Minibinder variants against a Bradyrhizobium Hpt domain-containing protein

The target is an Hpt domain-containing protein from Bradyrhizobium.

Target sequence: MFEATFATAPNALETDPTREPEPLREPEQLREPGAFDVLVREIGEDGAGEVRAVFWSETCARLELFGALALGEHRARIGREAHSLKSAARTFGYLRLASLAQQLERTVNALGEPEYCDLLARMDAAFTAARAQDPQR

Starting binder, a 71-residue minibinder: SITDNQVADHIEHIKGKIEGLVAVGDPADAGDIENYLYLLYDLLKIAEKSSDARVKKAAAEGAAVYDKETS

Co-folded model of the target and the binder:
């Protein structure tokens, strides 16, 4: 029976038992159901479709940009682009992409190259999957 | 696709939403303001493709609000 958690003695003050881990969230949903309908209510079906096309095009370009930038030389730019992507993804209900962009934004200054490449691959997969499920009008 | 008048209408509408929320000044609206600002940004990108005078005017006014609130 494997419960490695029993291998550790009770915490000392340095691990502070009152330092609770953040509450576990459910896995990020890929998409917020109904997000596009909210945009349709704001700017009509055709308008919502047009701004979504901009979001799709810019997200493709941004993911390519991340793949082209050397992490160690561009951390500040990558962080700013990740912040923008997070906001865009939330607007269109691409929840998993938004969460991954937030993770990139928060970790970019200390992130190692292998972790960066993994994060980019997950972001690309989340975007691709969310776009494929988005309703076609 | 949307017409020039629709583009101008949407920019004016979303600009008004942002201005209204900013005027109220409720910190709880910060997330909504951010989302509307991003929507405004997308509309401004669409507007760049238009030579229509009304669209250009709306885009200039929308861009001013966008720049003010994101600076």
């Amino acid at each position: 029976m494997f419960e490695a958690t029993f291998a550790t003695a009770p915490n000392a003050l340095e691990t502070d038992p009152t330092r609770e881990p953040e509450p576990l969230r459910e896995p990020e949903q890929l998409r917020e159901p109904g997000a596009f309908d909210v945009l349709v209510r704001e700017i009509g079906e055709d308008g919502a479709g047009e701004v979504r096309a901009v979001f799709w095009s810019e997200t493709c370009a941004r993911l390519e940009l991340f793949g082209a930038l050397a992490l160690g030389e561009h951390r500040a730019r990558i962080g700013r682009e990740a912040h923008s992507l997070k906001s865009a993804a939330r607007t269109f209900g691409y929840l998993r992409l938004a969460s991954l962009a937030q993770q990139l934004e928060r970790t970019v200054n200390a992130l190692g190259e292998p972790e960066y490449c993994d994060l980019l691959a997950r972001m690309d997969a989340a975007f691709t999957a969310a776009r494929a499920q988005d309703p076609q009008r | 696709s949307i017409t020039d008048n629709q583009v101008a209408d949407h920019i004016e509408h979303i600009k008004g939403k942002i201005e209204g929320l900013v005027a109220v000044g409720d910190p709880a609206d910060a997330g909504d303001i951010e989302n509307y600002l991003y929507l405004l940004y997308d509309l401004l990108k669409i507007a760049e493709k238009s030579s229509d005078a009304r669209v250009k005017k709306a885009a200039a006014e929308g861009a001013a609000v966008y720049d003010k609130e994101t600076s």

The site is mostly helical. It offers nonpolar target residues such as L39, I43, V51, V54, A88 and F92, alongside polar S87 and T91 and acidic E42, D46, E50 and E58. Every structure and binding outcome here is computed rather than measured. All replacements are in the binder, and each step is compared with the working design, meaning the best so far.

1. Q: The replacement is H to Q at position 10, in helix 1. The histidine rests against target I43 and hydrogen-bonds to its backbone. How does the variant bind compared with the working design?

A: It is predicted to bind far more weakly. No reliable bound arrangement emerges. Glutamine can also form hydrogen bonds, so the shape of the histidine ring probably matters.

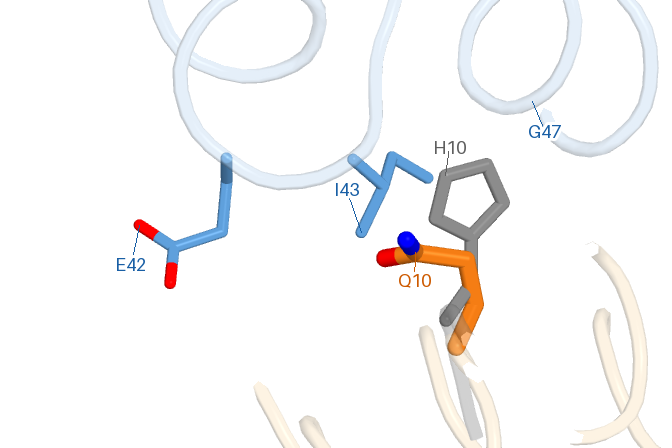
H to Q at position 10, with the old side chain gray, the new one orange and target E42, I43 and G47 blue. In every panel, a dashed line is a polar contact in that particular model; only those that persist from model to model count as bonds in the text.

2. Q: This step pairs H to L at position 10 with E to T at position 34, in helix 2. H10 holds target I43, and E34 hydrogen-bonds to target S87. Better, worse or a tie?

A: Far worse, as predicted, and the binder cannot be placed with confidence. Leucine cannot supply histidine's hydrogen bond, though either replacement could contribute.

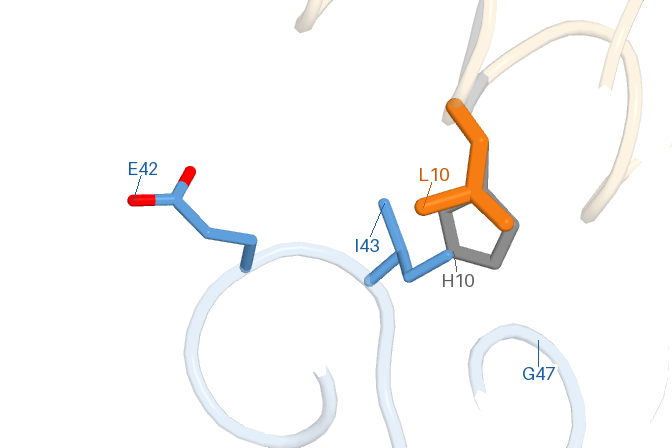
H to L at position 10, overlaid on the earlier pose, with target E42, I43 and G47.

3. Q: K to V at position 17, in helix 1, comes with Y to N at position 36, in helix 2. K17 grazes target E42, while Y36 lies against it and hydrogen-bonds to it. Is it true that recognition would suffer?

A: True, predicted recognition is severely impaired. No dependable complex results. Asparagine may be too short to stand in for tyrosine, but it is not tested alone.

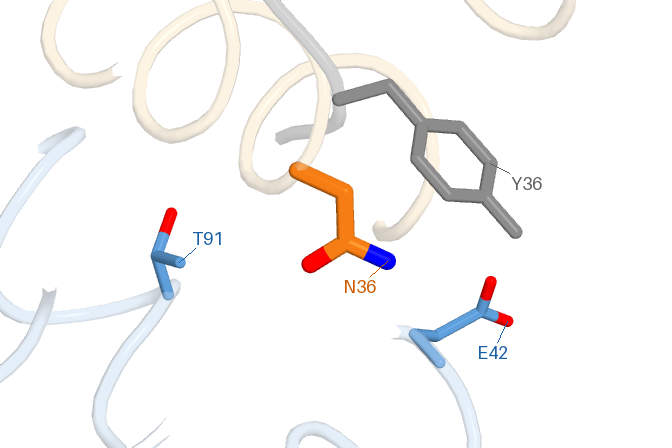
Y to N at position 36, overlaid on the earlier pose, with target E42 and T91.

4. Q: The replacement is N to M at position 35, in helix 2, where asparagine only brushes target R90 and T91. Is the variant a tighter or a looser binder?

A: Much tighter, by prediction, and it becomes the working design. M35 settles against target T91, its flexible nonpolar chain plausibly suiting the threonine's methyl group. The binder shifts, giving up the hydrogen bond from its Y38 to target E58 and the contact of its L39 with target V51.

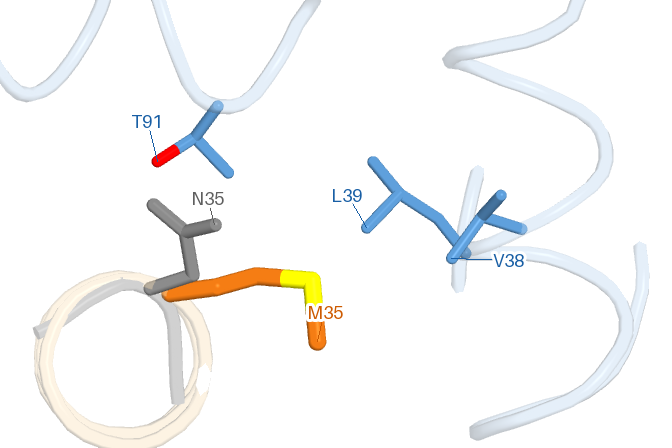
N to M at position 35, with the old binder overlaid on the new pose, beside target V38, L39 and T91.

5. Q: This step makes E to M at position 48, in helix 2, where glutamate leans on target F2. Does binding get worse or better?

A: Worse, the prediction says. M48 finds no lasting partner. Losing the F2 contact may outweigh a new salt bridge between binder K45 and target E58.

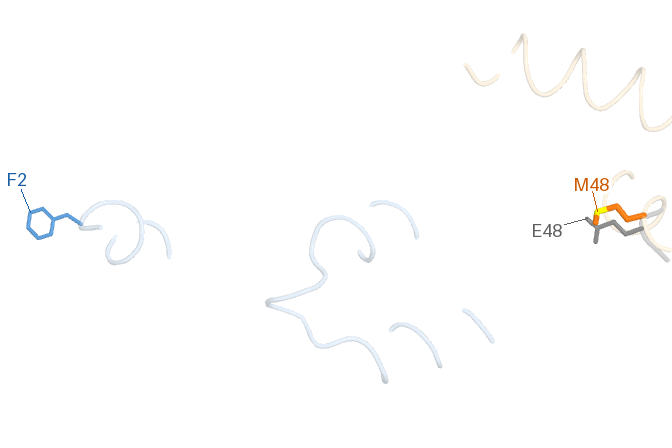
E to M at position 48, with target F2.

6. Q: The replacement is I to L at position 2, in a loop lying against target D46, G47 and E50. What is the expected effect?

A: Little or none is expected, and I2 stays. Leucine reaches the same residues, suggesting that these similarly sized nonpolar chains are interchangeable here.

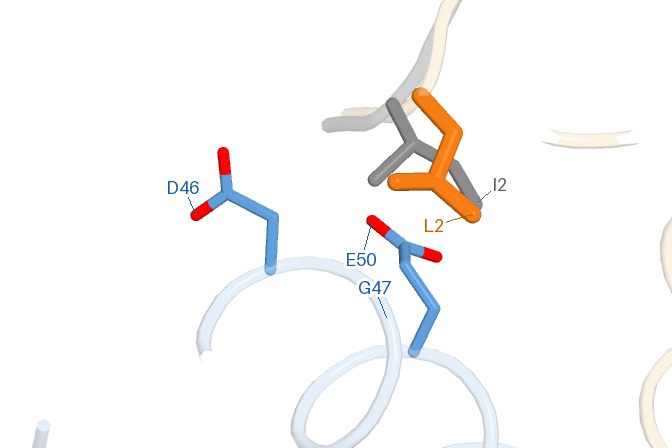
I to L at position 2, with target D46, G47 and E50.

7. Q: E to K at position 34 accompanies M to F at position 35. E34 now skims target P10, and M35 rests on target T91. How does binding compare?

A: It is modelled as weaker. K34 only grazes target P10 and N11, while F35 meets target L39 and T91. Binder Y41 gains contact with target F6, but binder H13 loses a hydrogen bond to target E42. That loss may matter, though it cannot be assigned to either replacement.

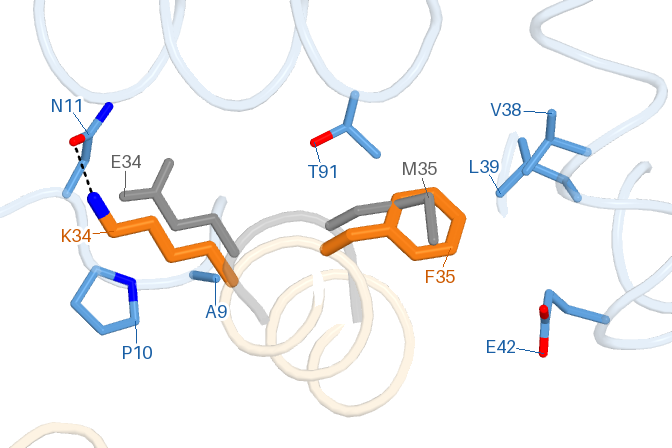
E to K at position 34 and M to F at position 35, with target P10, N11, L39 and T91.

8. Q: This step combines H to A at position 10 and Y to H at position 36. The old residues touch and hydrogen-bond to target I43 and E42, respectively. Better, worse or a tie?

A: Far worse, as computed. H36 keeps both interactions with E42, whereas A10 touches I43 without the backbone bond. Binder K17 and K45 gain salt bridges to target E42 and E58, and binder Y41 lets go of E58. The missing backbone bond is a plausible cause, though it is not isolated.

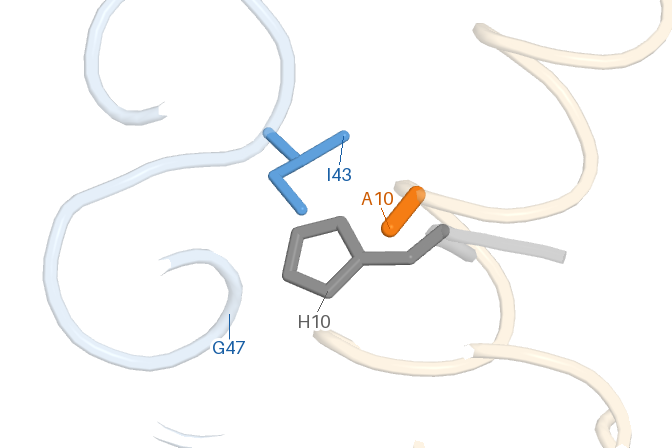
H to A at position 10, with target I43 and G47.

9. Q: Helix 2 takes D to E at position 42, I to V at position 46 and E to L at position 48. D42 touches target V51 and V54 near the like-charged E58, I46 covers target E50, V51 and V54, and E48 meets target F2. Is it true that recognition would suffer?

A: True, a large loss is predicted. Binder E42 touches target V51 and F92 but remains near E58, V46 loses target V54, and L48 has no stable contact. The binder shifts, gaining some packing elsewhere but losing the hydrogen bonds from its H13 to target E42 and its Y41 to target E58. These losses probably add up.

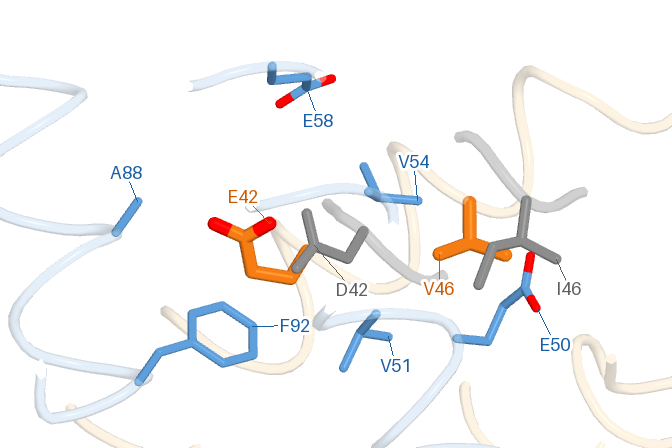
D to E at position 42 and I to V at position 46, with target E50, V51, V54, E58 and F92.

10. Q: The replacement is H to V at position 10, where histidine engages target I43 and its backbone. Tighter or looser?

A: Much looser, by prediction, with no trustworthy placement of the binder. Valine's side chain cannot hydrogen-bond, and nonpolar bulk alone seems insufficient here.

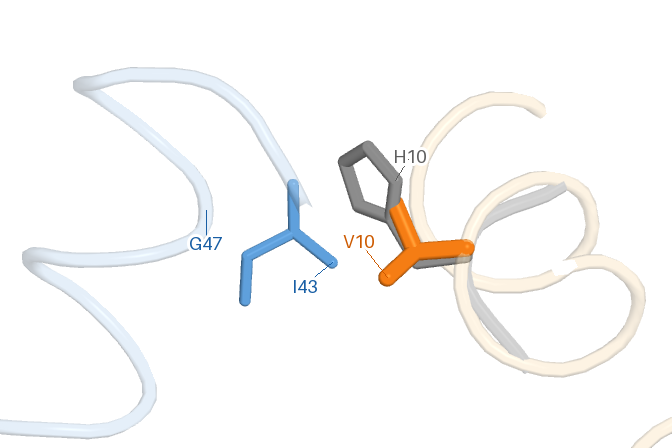
H to V at position 10, overlaid on the earlier pose, with target I43 and G47.

11. Q: This step makes Y to F at position 38, in helix 2, where tyrosine lies against target A88, T91 and F92. Does binding get worse or better?

A: It is predicted to get worse. The pose moves, and F38 touches target S87, A88 and T91 but not F92. Losing F92 with nothing to compensate may be the cost, since the tyrosine's hydrogen bond to target E58 is already absent from the working design.

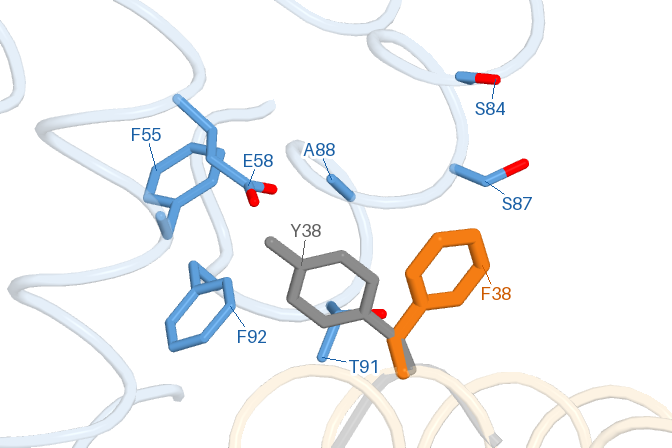
Y to F at position 38, with target E58, S87, A88, T91 and F92.

12. Q: The replacements are E to L at position 34, L to S at position 43 and T to K at position 70. In helix 2, E34 brushes target P10 and L43 sits on target V51, while T70 in helix 3 skims target T8 and P10. What is the expected effect?

A: Binding is expected to diminish greatly. No convincing complex emerges, so there are no contacts to explain it. Placing a small polar serine against nonpolar V51 is one possible cause.

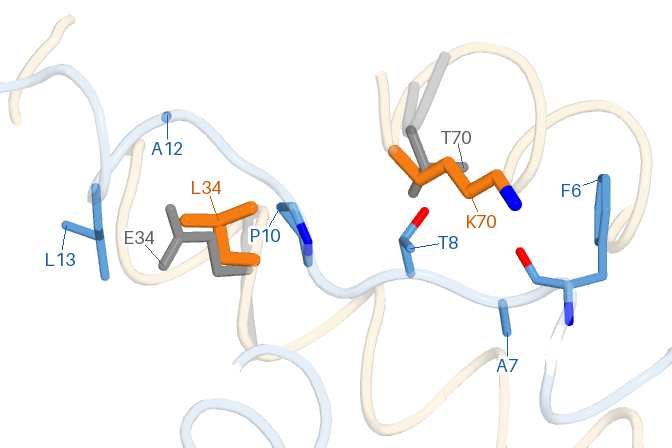
E to L at position 34 and T to K at position 70, overlaid on the earlier pose, with target F6, T8, P10 and L13.

13. Q: I to L at position 2 joins D to M at position 42. I2 lies along target D46, G47 and E50, and D42 meets target V51 and V54 near E58. How does binding compare?

A: Predicted binding is about the same, and neither replacement is kept. The pose shifts, L2 keeps the loop's contacts, and M42 adds target F92. Removing the negative charge near E58 is apparently not enough.

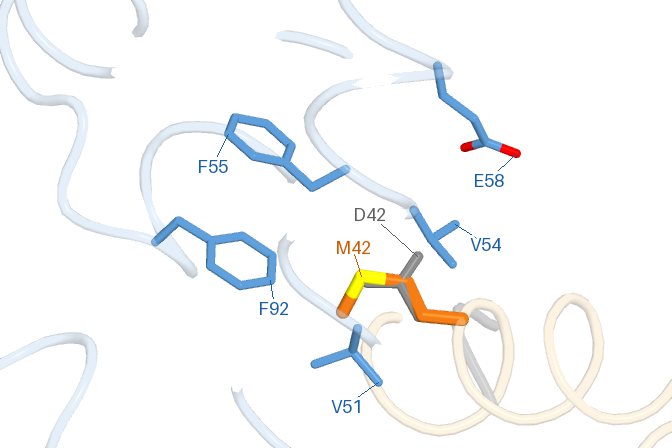
D to M at position 42, with target V51, V54, F55, E58 and F92.

14. Q: Helix 2 takes Y to L at position 38, L to I at position 39 and D to F at position 42. Y38 touches target A88, T91 and F92, binder L39 touches target L39 and T91, and D42 touches target V51 and V54. Better, worse or a tie?

A: Better, as predicted, and all three enter the working design. F42 spans target V51, V54, F55, A88 and F92. L38 meets target S87, A88 and T91, I39 retains target L39, and binder M35 gains target V38. The ring probably fills the nonpolar patch well, although no variant separates its share.

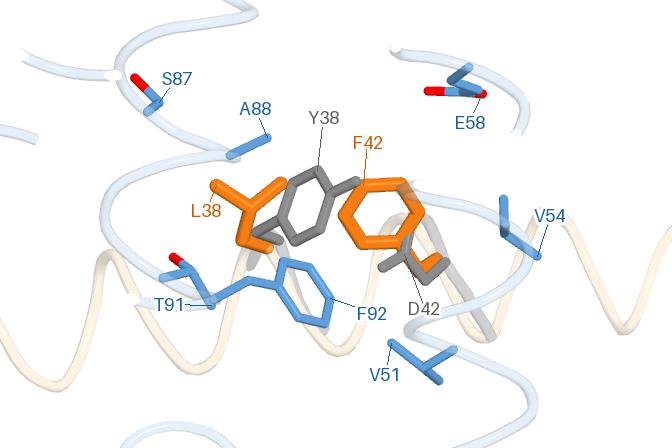
D to F at position 42 and Y to L at position 38, with target V51, V54, S87, A88, T91 and F92.

15. Q: Y to W at position 36 comes with I to A at position 46. Y36 touches and hydrogen-bonds to target E42, and I46 covers target E50, V51 and V54. Is it true that recognition would suffer?

A: True, modelled recognition is impaired. W36 touches E42 without the bond, and A46 reaches only E50. Binder K17 gains a salt bridge to target E42 and I39 reaches target T91, while M35 loses target V38. Both the missing hydroxyl and the reduced cover of the valines could contribute.

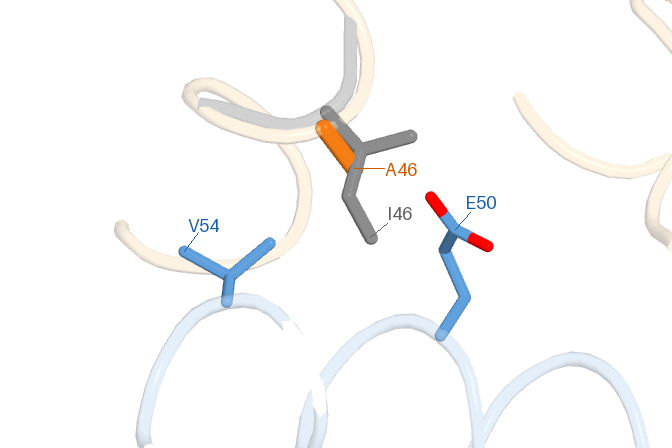
I to A at position 46, with the old binder overlaid on the new pose, beside target E50 and V54.

16. Q: The replacement is I to K at position 2, where isoleucine rests on target D46, G47 and E50. Tighter or looser?

A: Looser, by prediction. Lysine makes no persistent contact despite the acidic residues there, suggesting that this spot rewards packing more than opposite charge.

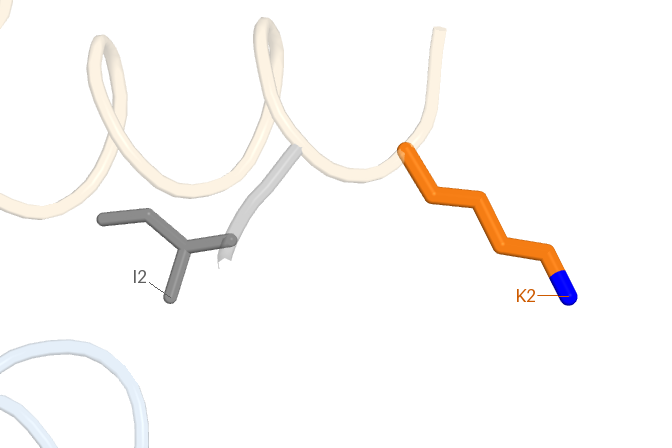
I to K at position 2, with the old binder overlaid on the new pose and no target residue near enough to draw.

17. Q: I to Y at position 2 accompanies L to V at position 38. I2 touches target D46, G47 and E50, and L38 touches target S87, A88 and T91. Does binding get worse or better?

A: It is predicted to get better, and both replacements are kept. Each new residue retains the old partners. Binder L43 gains target I43, and binder K45 loses target V54. A broad ring over G47 or a compact valine may fit more closely, but the contacts do not settle the cause.

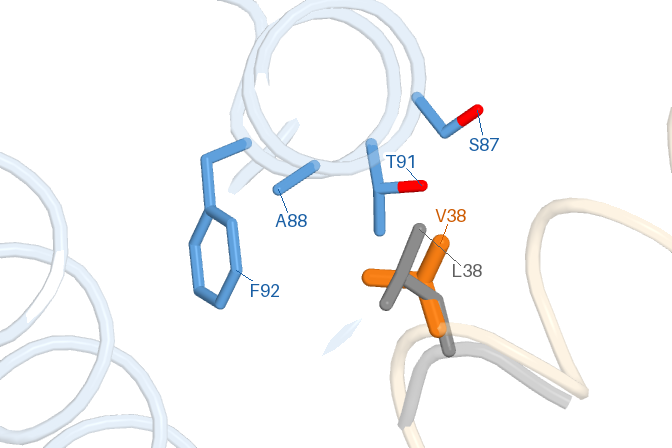
L to V at position 38, with target S87, A88, T91 and F92.

The best design overall comes from step 17. It carries Y2, M35, V38, I39 and F42, and is predicted to bind far better than the start, with a confidently modelled interface.

Final sequence: SYTDNQVADHIEHIKGKIEGLVAVGDPADAGDIEMYLVILYFLLKIAEKSSDARVKKAAAEGAAVYDKETS

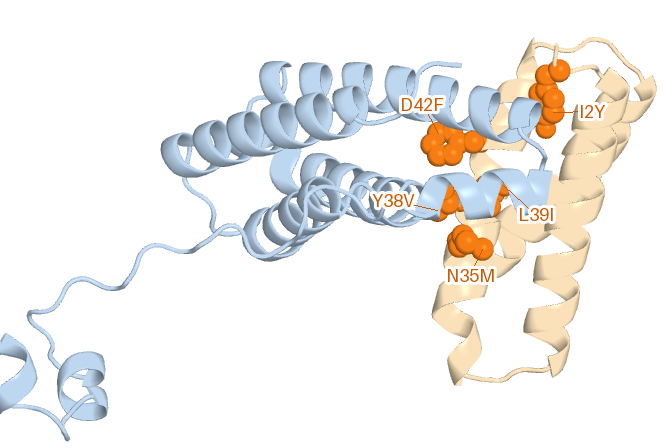
The final complex, with the target pale blue, the binder pale orange and side chains that differ from the start as orange spheres.

The predictions favor a nonpolar face on binder helix 2. An aromatic F42 spans the patch around target V51, F55 and F92, supported by sizeable aliphatic chains at binder positions 39, 43 and 46. Methionine suits position 35, and in this setting a compact valine suits position 38. Loop position 2 needs a side chain that packs along target D46, G47 and E50, as isoleucine, leucine and tyrosine do.

Around that face, the favored design keeps hydrogen bonds from binder H10 to the target I43 backbone, H13 and Y36 to target E42, Y41 to target E58, and E34 to target S87. The predictions argue most strongly against replacing binder H10, and also against lysine at position 2, methionine at 48 and phenylalanine alone at 38. Replacing binder Y36, shrinking L43 or I46, and placing phenylalanine at 35 also look unfavorable, though that evidence comes only from combined replacements.